The target is the TnpV protein from Bacillota.

Target sequence: MENQKLEACYSEHSSTLFFEMLGEDENYQRLKNAKIAAEKALRDTISKEAWKQYLALDEICNELECARYKAMYLAGAADYEKISK

Starting nanobody, numbered sequentially along the chain: QVQLQESGGGLVQTGGSLRLSCKASGRDFDEYDFAWSRQAPGKQREFVASIGSILGSTYYSGSVKGRFTVSRDNAKETVYLQMNDLKPEDSAVYYCAAFRGSGFPGDLDIYDYWGRGTQVTVSS

Structure prediction before any mutation:
């Protein structure tokens, strides 16, 4: 498979299919809800200025997460190619 | 607590451009992340683009990357979607959405507030 075709496939999945799959993952949903609850508790106990620093950190974490998802997607494709022989 | 109102939709020919606006009313606009989604008849809602609250980080679905640009104007409390090189498959109702907190922008389930939508129709 050409790298350009795989990159296009990843781009399509990263905005739709991945989140459809995660929506059906009970453990992911449990952890996401726990994070939301913990975040609300944190927001209620810190200053507005600290809260904005946390939101900036979250934006950076999302960029790191995006890079991690892409690396894992490509690694999985390479592994499948080896296994499917 | 924020209310969202989209505008700027309409009918446009293939290859044309439109700019959507999302006026947000409420408090703490600068703490909200915003996203655009769209839904065509008979299809599921899909993520289009998002813009972060503090650093202004942007994300785009693969189907619109390179053609659409999301932006925000905190002074006007408005989010924009510039749509260039429009195609018939871009025809849909476009929704503005907002959330305050952490979460990956492509996960539409995290957005707490949604607008009523604006129709975009791209003719051949």
């Amino acid at each position: 498979m050409e790298n350009q075709k795989l990159e296009a496939c990843y781009s399509e999945h990263s905005s739709t299919l991945f989140f459809e799959m995660l929506g059906e993952d009970e453990n992911y949903q449990r952890l996401k809800n726990a994070k939301i609850a913990a975040e609300k508790a944190l927001r209620d106990t810190i200053s507005k200025e600290a809260w904005k620093q946390y939101l900036a950190l979250d934006e950076i974490c999302n960029e790191l997460e995006c890079a991690r998802y892409k690396a894992m997607y490509l690694a999985g494709a390479a592994d499948y190619e080896k296994i499917s022989k | 607590q924020v209310q969202l109102q989209e505008s700027g939709g309409g009918l446009v020919q293939t290859g044309g451009s439109l700019r959507l606006s999302c006026k947000a009313s409420g408090r703490d606009f600068d703490e909200y992340d915003f996203a655009w989604s769209r839904q065509a008849p008979g299809k599921q809602r899909e993520f289009v683009a998002s813009i972060g609250s503090i650093l202004g980080s942007t994300y785009y679905s693969g189907s619109v990357k390179g053609r659409f640009t999301v932006s925000r104007d905190n002074a006007k409390e408005t989010v924009y979607l510039q749509m260039n090189d429009l195609k018939p498959e871009d025809s849909a109702v476009y929704y503005c959405a907002a959330f305050r907190g952490s979460g990956f922008p492509g996960d539409l389930d995290i957005y707490d507030y949604w607008g009523r939508g604006t129709q975009v129709t791209v003719s051949s």

All structures and outcomes here come from computation, and none has been measured in an experiment.

The first round is Ser53Val/Gly101Val. In the binder's CDR2, Ser53 makes a backbone hydrogen bond to target Glu59, while Gly101 in CDR3 only grazes the target. The pair is predicted to destabilize the complex. Val101 reaches target Ile36, Glu39 and Lys40, but Val53 trades its hydrogen bond for packing on target Leu55, and the binder's Glu31 and Ile54 lose some contacts. The added bulk may unsettle the neighboring loops.

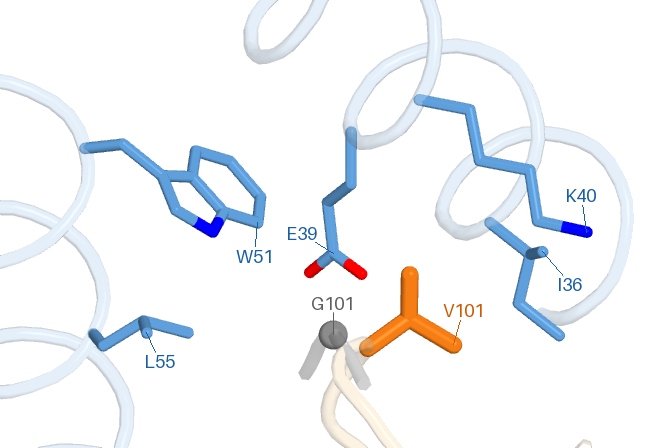
Gly101Val near target Ile36, Glu39 and Lys40, with the old side chain gray, the new one orange and target residues blue. Only one of the repeated predictions is pictured each time, with dashes for its possible hydrogen bonds; a bond that most other predictions lack is treated as absent in the text.

Next comes Glu31Asp/Asp107Phe. The binder's Glu31, in CDR1, pairs with target Lys48, hydrogen-bonds to Trp51 and packs along that helix. Asp107, in CDR3, rests on target Phe19 and pairs with Lys32. This variant comes out behind in the prediction. Asp31 keeps only a salt bridge, now to target Lys52, which the binder's Asp30 loses. Phe107 packs on target Phe19 and Leu22, leaving Lys32 to the binder's Asp109. Glutamate's extra reach probably matters at 31.

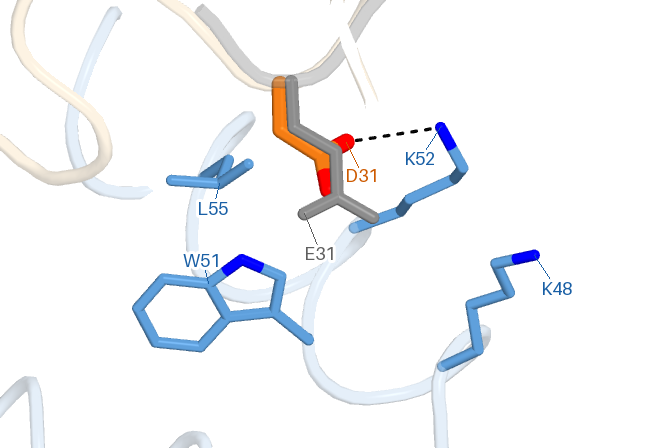
Glu31Asp beside target Lys48, Trp51, Lys52 and Leu55.

Asp30Pro/Ser53Thr changes the binder residues that form a salt bridge with target Lys52 and a backbone hydrogen bond with Glu59. The complex is predicted to be less stable. Pro30 makes no lasting contact. Thr53 keeps its bond and touches target Leu55, but the binder's Gly56 and Ser57 lose their backbone bonds to Glu59. Either the missing charge or a disturbed CDR2 could be responsible.

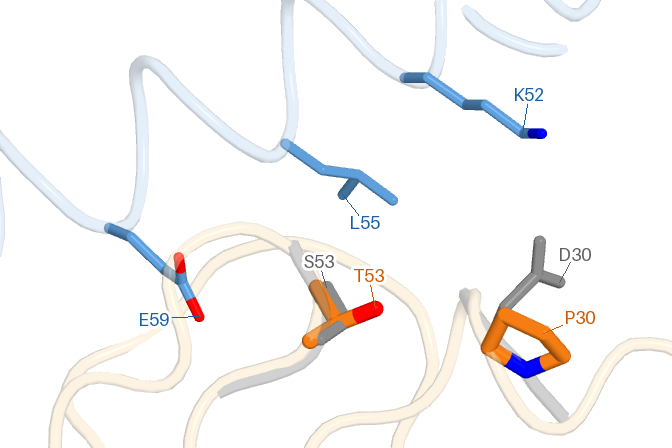
Ser53Thr and Asp30Pro with target Lys52, Leu55 and Glu59.

Ser102Arg/Gly103Thr alters the middle of CDR3. Ser102 hydrogen-bonds to target Lys35 and Glu39 and packs on Tyr54 and Asp58, and the backbone of Gly103 bonds to target Asn62. The prediction puts this variant behind the parent. Both new residues merely skim the target, and their predecessors' hydrogen bonds are gone. The loop seems to lie too close to the helices to accept these larger side chains.

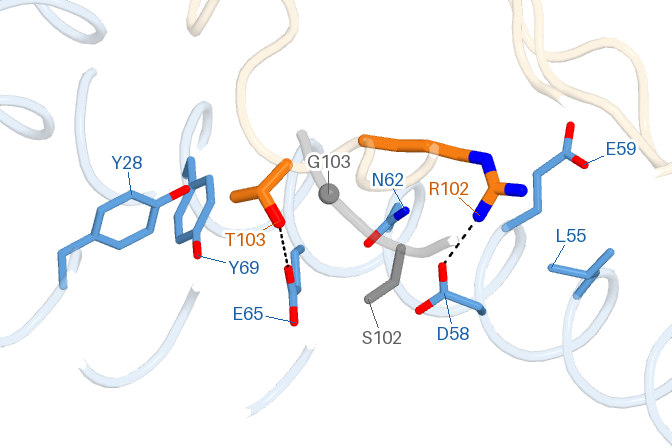
Ser102Arg and Gly103Thr near target Asp58, Glu59 and Asn62, with the old binder laid onto the new pose.

In Ile54Trp/Gly103Tyr, the binder's Ile54 starts out packed on target Lys52, Leu55 and Ala56 with its backbone bonded to Glu59, and Gly103 is bonded to Asn62. The mutations are predicted to destabilize the complex. No reliable pose emerges, so the new contacts are unknown, though crowding by the rings is plausible.

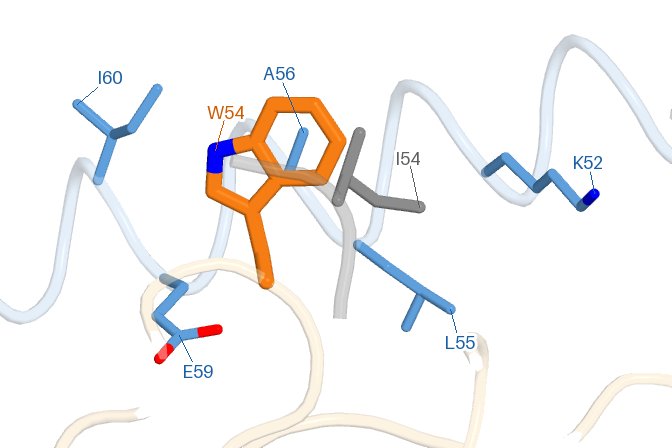
Ile54Trp with target Lys52, Leu55, Ala56 and Glu59.

Gly56Arg/Gly106Leu replaces a CDR2 glycine whose backbone bonds to target Glu59 and a CDR3 glycine that hardly reaches target Ser15 and Phe19. This pair is predicted to stabilize the complex and becomes the parent. Arg56 keeps the backbone bond without forming a salt bridge. Leu106 packs on Ser15 and Phe19, and the binder's Gly103 gains a backbone bond to target Asp58. Covering the phenylalanine ring is a likely benefit, although arginine's charge may also suit the acidic helix.

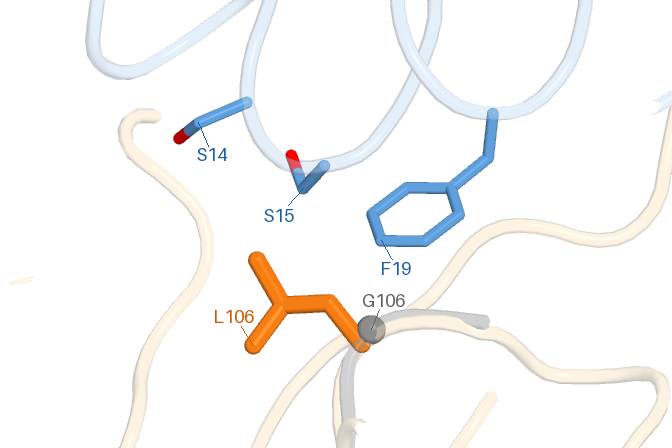
Gly106Leu next to target Ser14, Ser15 and Phe19.

Asp30Glu/Pro105Asp follows, changing the binder's partner for target Lys52 and a CDR3 proline that rests on target Asn62. It comes out behind in the prediction. Glu30 preserves the salt bridge, whereas Asp105 finds no stable partner and the binder's Phe104 slips off Asn62. That points toward the proline, whose ring may hold the loop in shape.

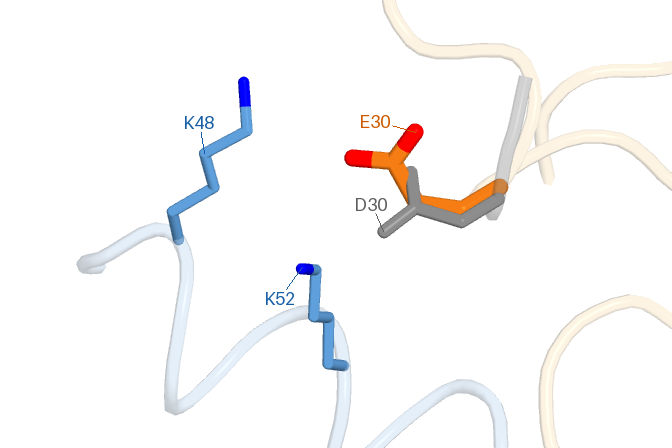
Asp30Glu with target Lys48 and Lys52.

Arg56Ser/Leu106Arg revisits the binder's backbone bond to target Glu59 and its packing on Ser15 and Phe19. Predicted stability is essentially unchanged, and the parent stays. Ser56 makes the same bond, as glycine and arginine do, suggesting that the side chain is secondary there. Arg106 lies on target Ser14 and Ser15, and framework Gly62 gains a backbone bond to target Ser11, perhaps making up for the lost Phe19 contact.

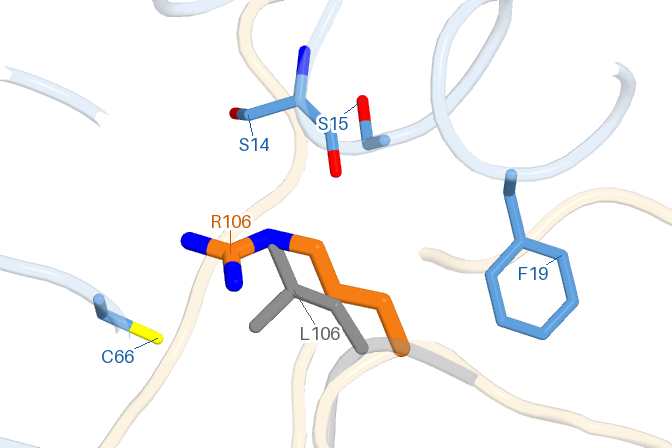
Leu106Arg near target Ser14, Ser15 and Phe19.

With Ile54Tyr/Phe104Val, the binder changes the isoleucine on target Lys52, Leu55 and Ala56 and the phenylalanine among target Phe19, Asn62, Cys66 and Tyr69. The predicted destabilization is large. The model cannot place this binder with confidence, so any reason is tentative: tyrosine may overfill one site while valine underfills the other.

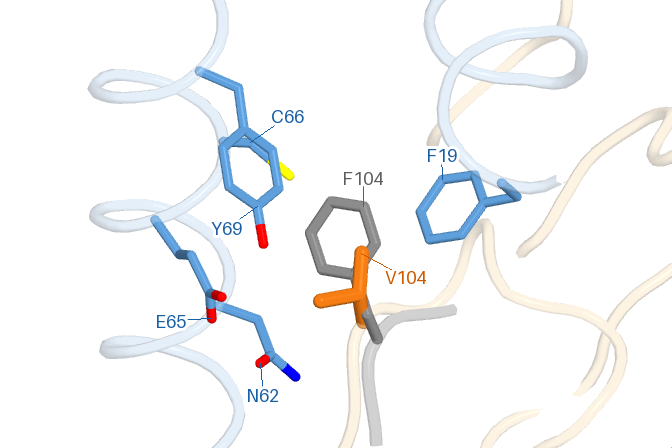
Phe104Val among target Phe19, Asn62, Cys66 and Tyr69.

Ser102Gly/Phe104Met concerns the same phenylalanine, along with the binder serine that hydrogen-bonds to target Lys35, Glu39 and Tyr54. The variant comes out ahead in the prediction and takes over as parent. Gly102 retains only a backbone bond to Glu39. Met104 keeps all the phenylalanine's partners and adds target Glu65. Flexible methionine may fit this site better than a rigid ring, and the serine's side-chain bonds appear dispensable in this combination.

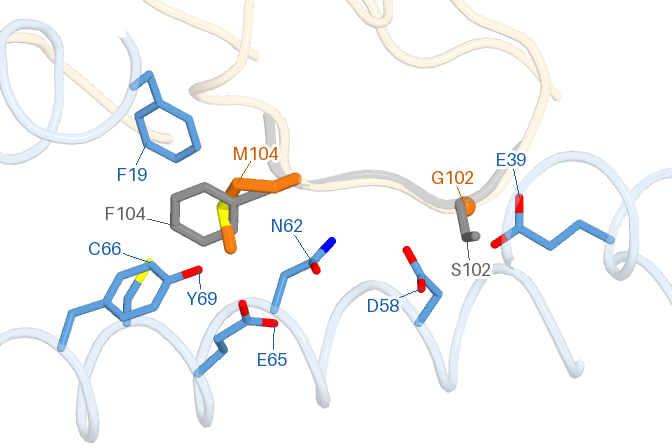
Phe104Met and Ser102Gly with target Phe19, Glu39, Glu65, Cys66 and Tyr69.

Ser53Asp/Gly103Asp puts acids where the binder's backbone bonds to target Glu59 (from 53) and to Asp58 and Asn62 (from 103). It falls far behind in the prediction. Asp53 loses its bond, and packing by the adjacent CDR2 residues thins out. Asp103 pairs with target Lys35 but also sits near Glu39. Repulsion from this carboxylate-rich surface probably outweighs the new salt bridge.

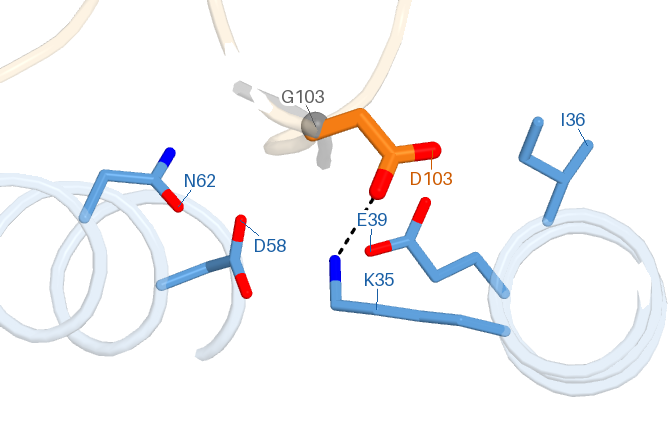
Gly103Asp near target Lys35, Glu39, Asp58 and Asn62.

In Phe99Leu/Arg100Asp, both in CDR3, Phe99 has no persistent target contact and Arg100 sits close to target Arg43, a like charge. The mutations are predicted to stabilize the complex, and both are carried forward. Asp100 forms a salt bridge with Arg43, Leu99 still makes no lasting contact, and the binder's Ile110 now packs on target Lys32. Turning repulsion into attraction is the simplest explanation, though Leu99 could help indirectly.

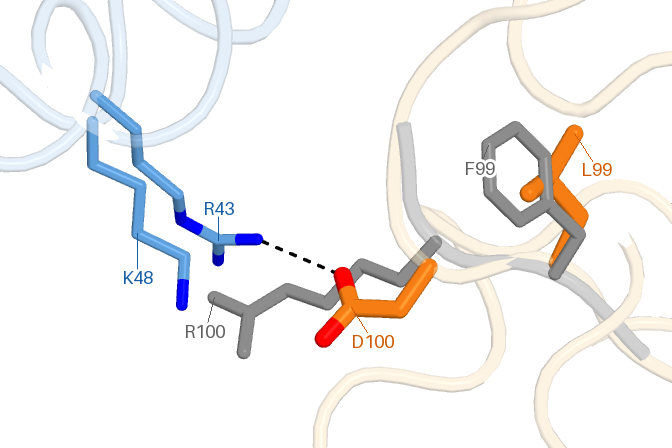
Arg100Asp and Phe99Leu with target Arg43 and Lys48.

Ser53Leu/Ile54Met returns to CDR2, where both residues bond through the backbone to target Glu59 and Ile54 packs on Lys52, Leu55 and Ala56. The computed complex is less stable than the parent's. Met54 reproduces the isoleucine's contacts, but Leu53 loses its bond, and the binder's Asp28 and Asp30 lose their salt bridges to target Lys48 and Lys52. Bulk at 53 may be shifting CDR1.

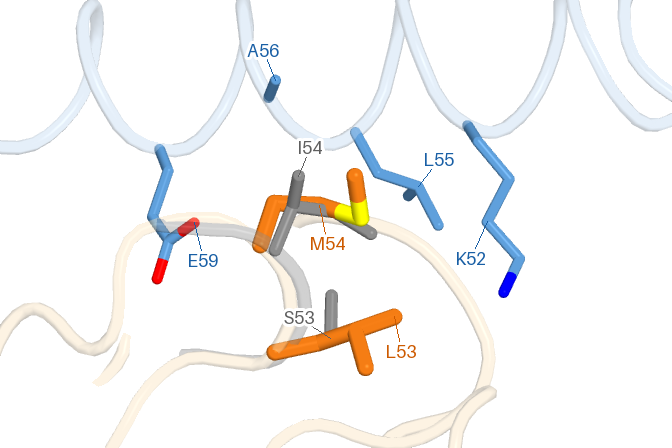
Ile54Met and Ser53Leu against target Lys52, Leu55, Ala56 and Glu59.

Ile54Ser/Gly102Met shrinks that same packing isoleucine and enlarges the binder glycine bonded to target Glu39. This is predicted to destabilize the complex severely. Ser54 hydrogen-bonds to the backbone of target Ala56 but no longer covers Lys52 or Leu55. Met102 packs broadly, including on target Trp51 and Tyr54, yet loses the Glu39 bond. The added packing apparently cannot replace a close fit in both loops.

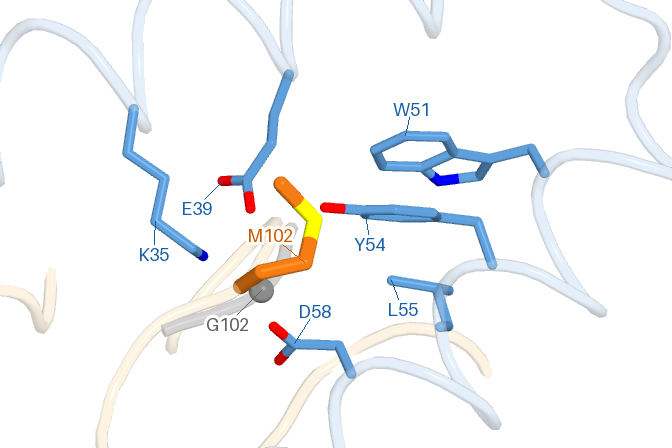
Gly102Met among target Glu39, Trp51, Tyr54, Leu55 and Asp58.

Gly102Ser/Leu106Gly restores two starting residues, replacing the binder's glycine at target Glu39 and its leucine on Ser15 and Phe19. The prediction places it behind the parent. Ser102 recovers its hydrogen bonds, but Gly106 scarcely meets Phe19, and the binder's Met104 and Ile110 lose target Cys66 and Lys32, respectively. This suggests that a substantial side chain at 106 is worth more than the serine's bonds.

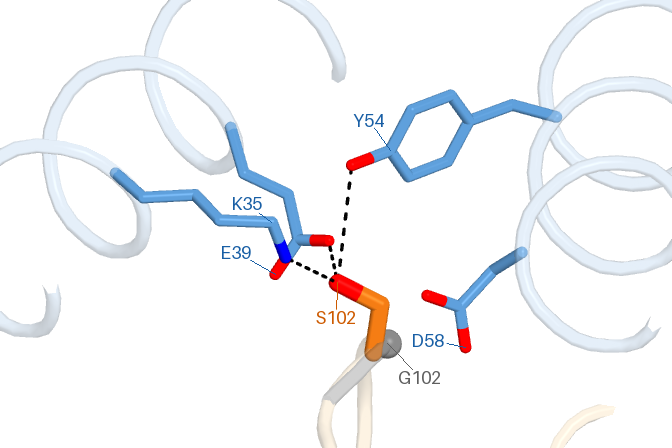
Gly102Ser with target Lys35, Glu39, Tyr54 and Asp58.

Ile54Thr/Ser57Arg changes the CDR2 isoleucine on target Lys52, Leu55 and Ala56, plus a serine that hydrogen-bonds to target Glu59 and Glu63. The prediction is about level, so the parent is kept. Thr54, branched like isoleucine, holds on to Leu55 and Ala56 but not Lys52. Arg57 keeps the backbone bond to Glu59 and forms a salt bridge with Glu63. A loss and a gain may cancel, or both mutations may be neutral.

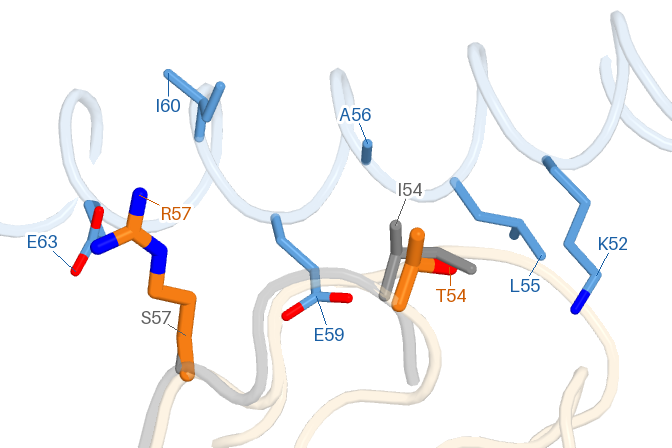
Ile54Thr and Ser57Arg along target Leu55, Ala56, Glu59 and Glu63.

In Asp30Ser/Met104Val, the binder's aspartate starts paired with target Lys52, and its methionine spans target Phe19, Asn62, Glu65, Cys66 and Tyr69. Destabilization is the predicted result. Ser30 has no steady partner and Val104 reaches only Phe19. Valine looks too short for the site, and the missing salt bridge may add to the cost.

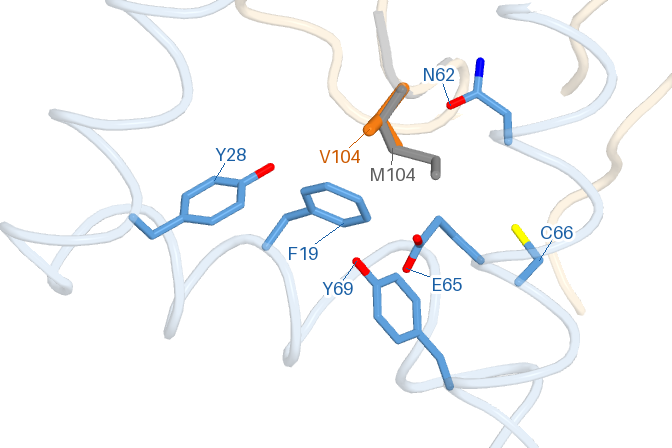
Met104Val with target Phe19, Asn62, Glu65, Cys66 and Tyr69.

Gly102Tyr/Asp107Ser replaces the binder glycine bonded to target Glu39 and the aspartate that touches Phe19 and pairs with Lys32. The variant comes out well behind in the prediction. Tyr102 packs on target Glu39 and Trp51 without the backbone bond, and the binder's Ser53 loses its bond to Glu59. Ser107 stays on Phe19 while the binder's Asp109 takes over Lys32. As with arginine and methionine, a large residue at 102 likely keeps the loop from seating.

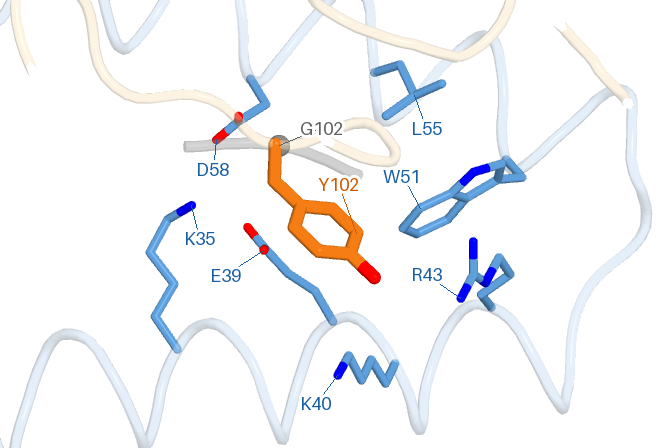
Gly102Tyr near target Lys35, Glu39, Trp51 and Leu55.

The best design overall carries Gly56Arg/Phe99Leu/Arg100Asp/Ser102Gly/Phe104Met/Gly106Leu. It comes out far ahead of the starting nanobody in the prediction, with a confidently modelled interface.

Final sequence: QVQLQESGGGLVQTGGSLRLSCKASGRDFDEYDFAWSRQAPGKQREFVASIGSILRSTYYSGSVKGRFTVSRDNAKETVYLQMNDLKPEDSAVYYCAALDGGGMPLDLDIYDYWGRGTQVTVSS

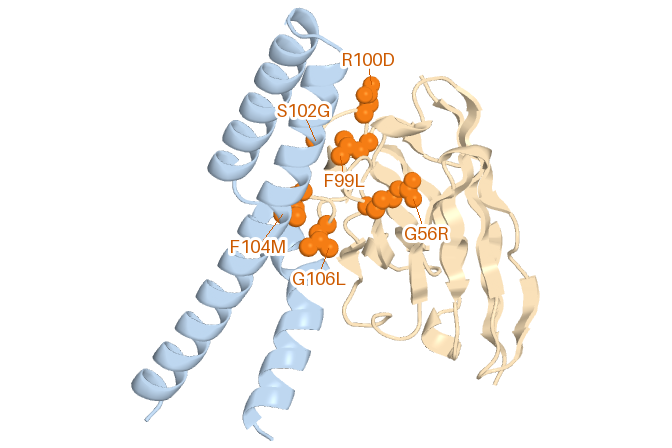
The whole final complex, with the target pale blue, the binder pale orange and side chains that differ from the start as orange spheres.

Because the mutations come in pairs, preferences at single positions are inferences. The predictions favor acidic binder residues at 28, 30, 31, 100 and 107, facing target Lys48, Lys52, Arg43 and Lys32. In CDR2 they favor backbone bonds from positions 53 to 57 to target Glu59, with a small serine at 53 and a medium, branched residue such as isoleucine at 54. Positions 56 and 57 appear to accept serine or arginine.

In CDR3 they favor glycines at 102 and 103, letting the backbone reach target Glu39, Asp58 and Asn62. These lead into a long, flexible hydrophobic residue at 104, proline at 105 and a side chain such as leucine at 106, which together cover the surface around target Phe19, Asn62 and Cys66. The predictions disfavor bulk at 53, 102 and 103, aromatic rings at 54, valine at 104, and new negative charge near target Glu39, Asp58 and Glu59.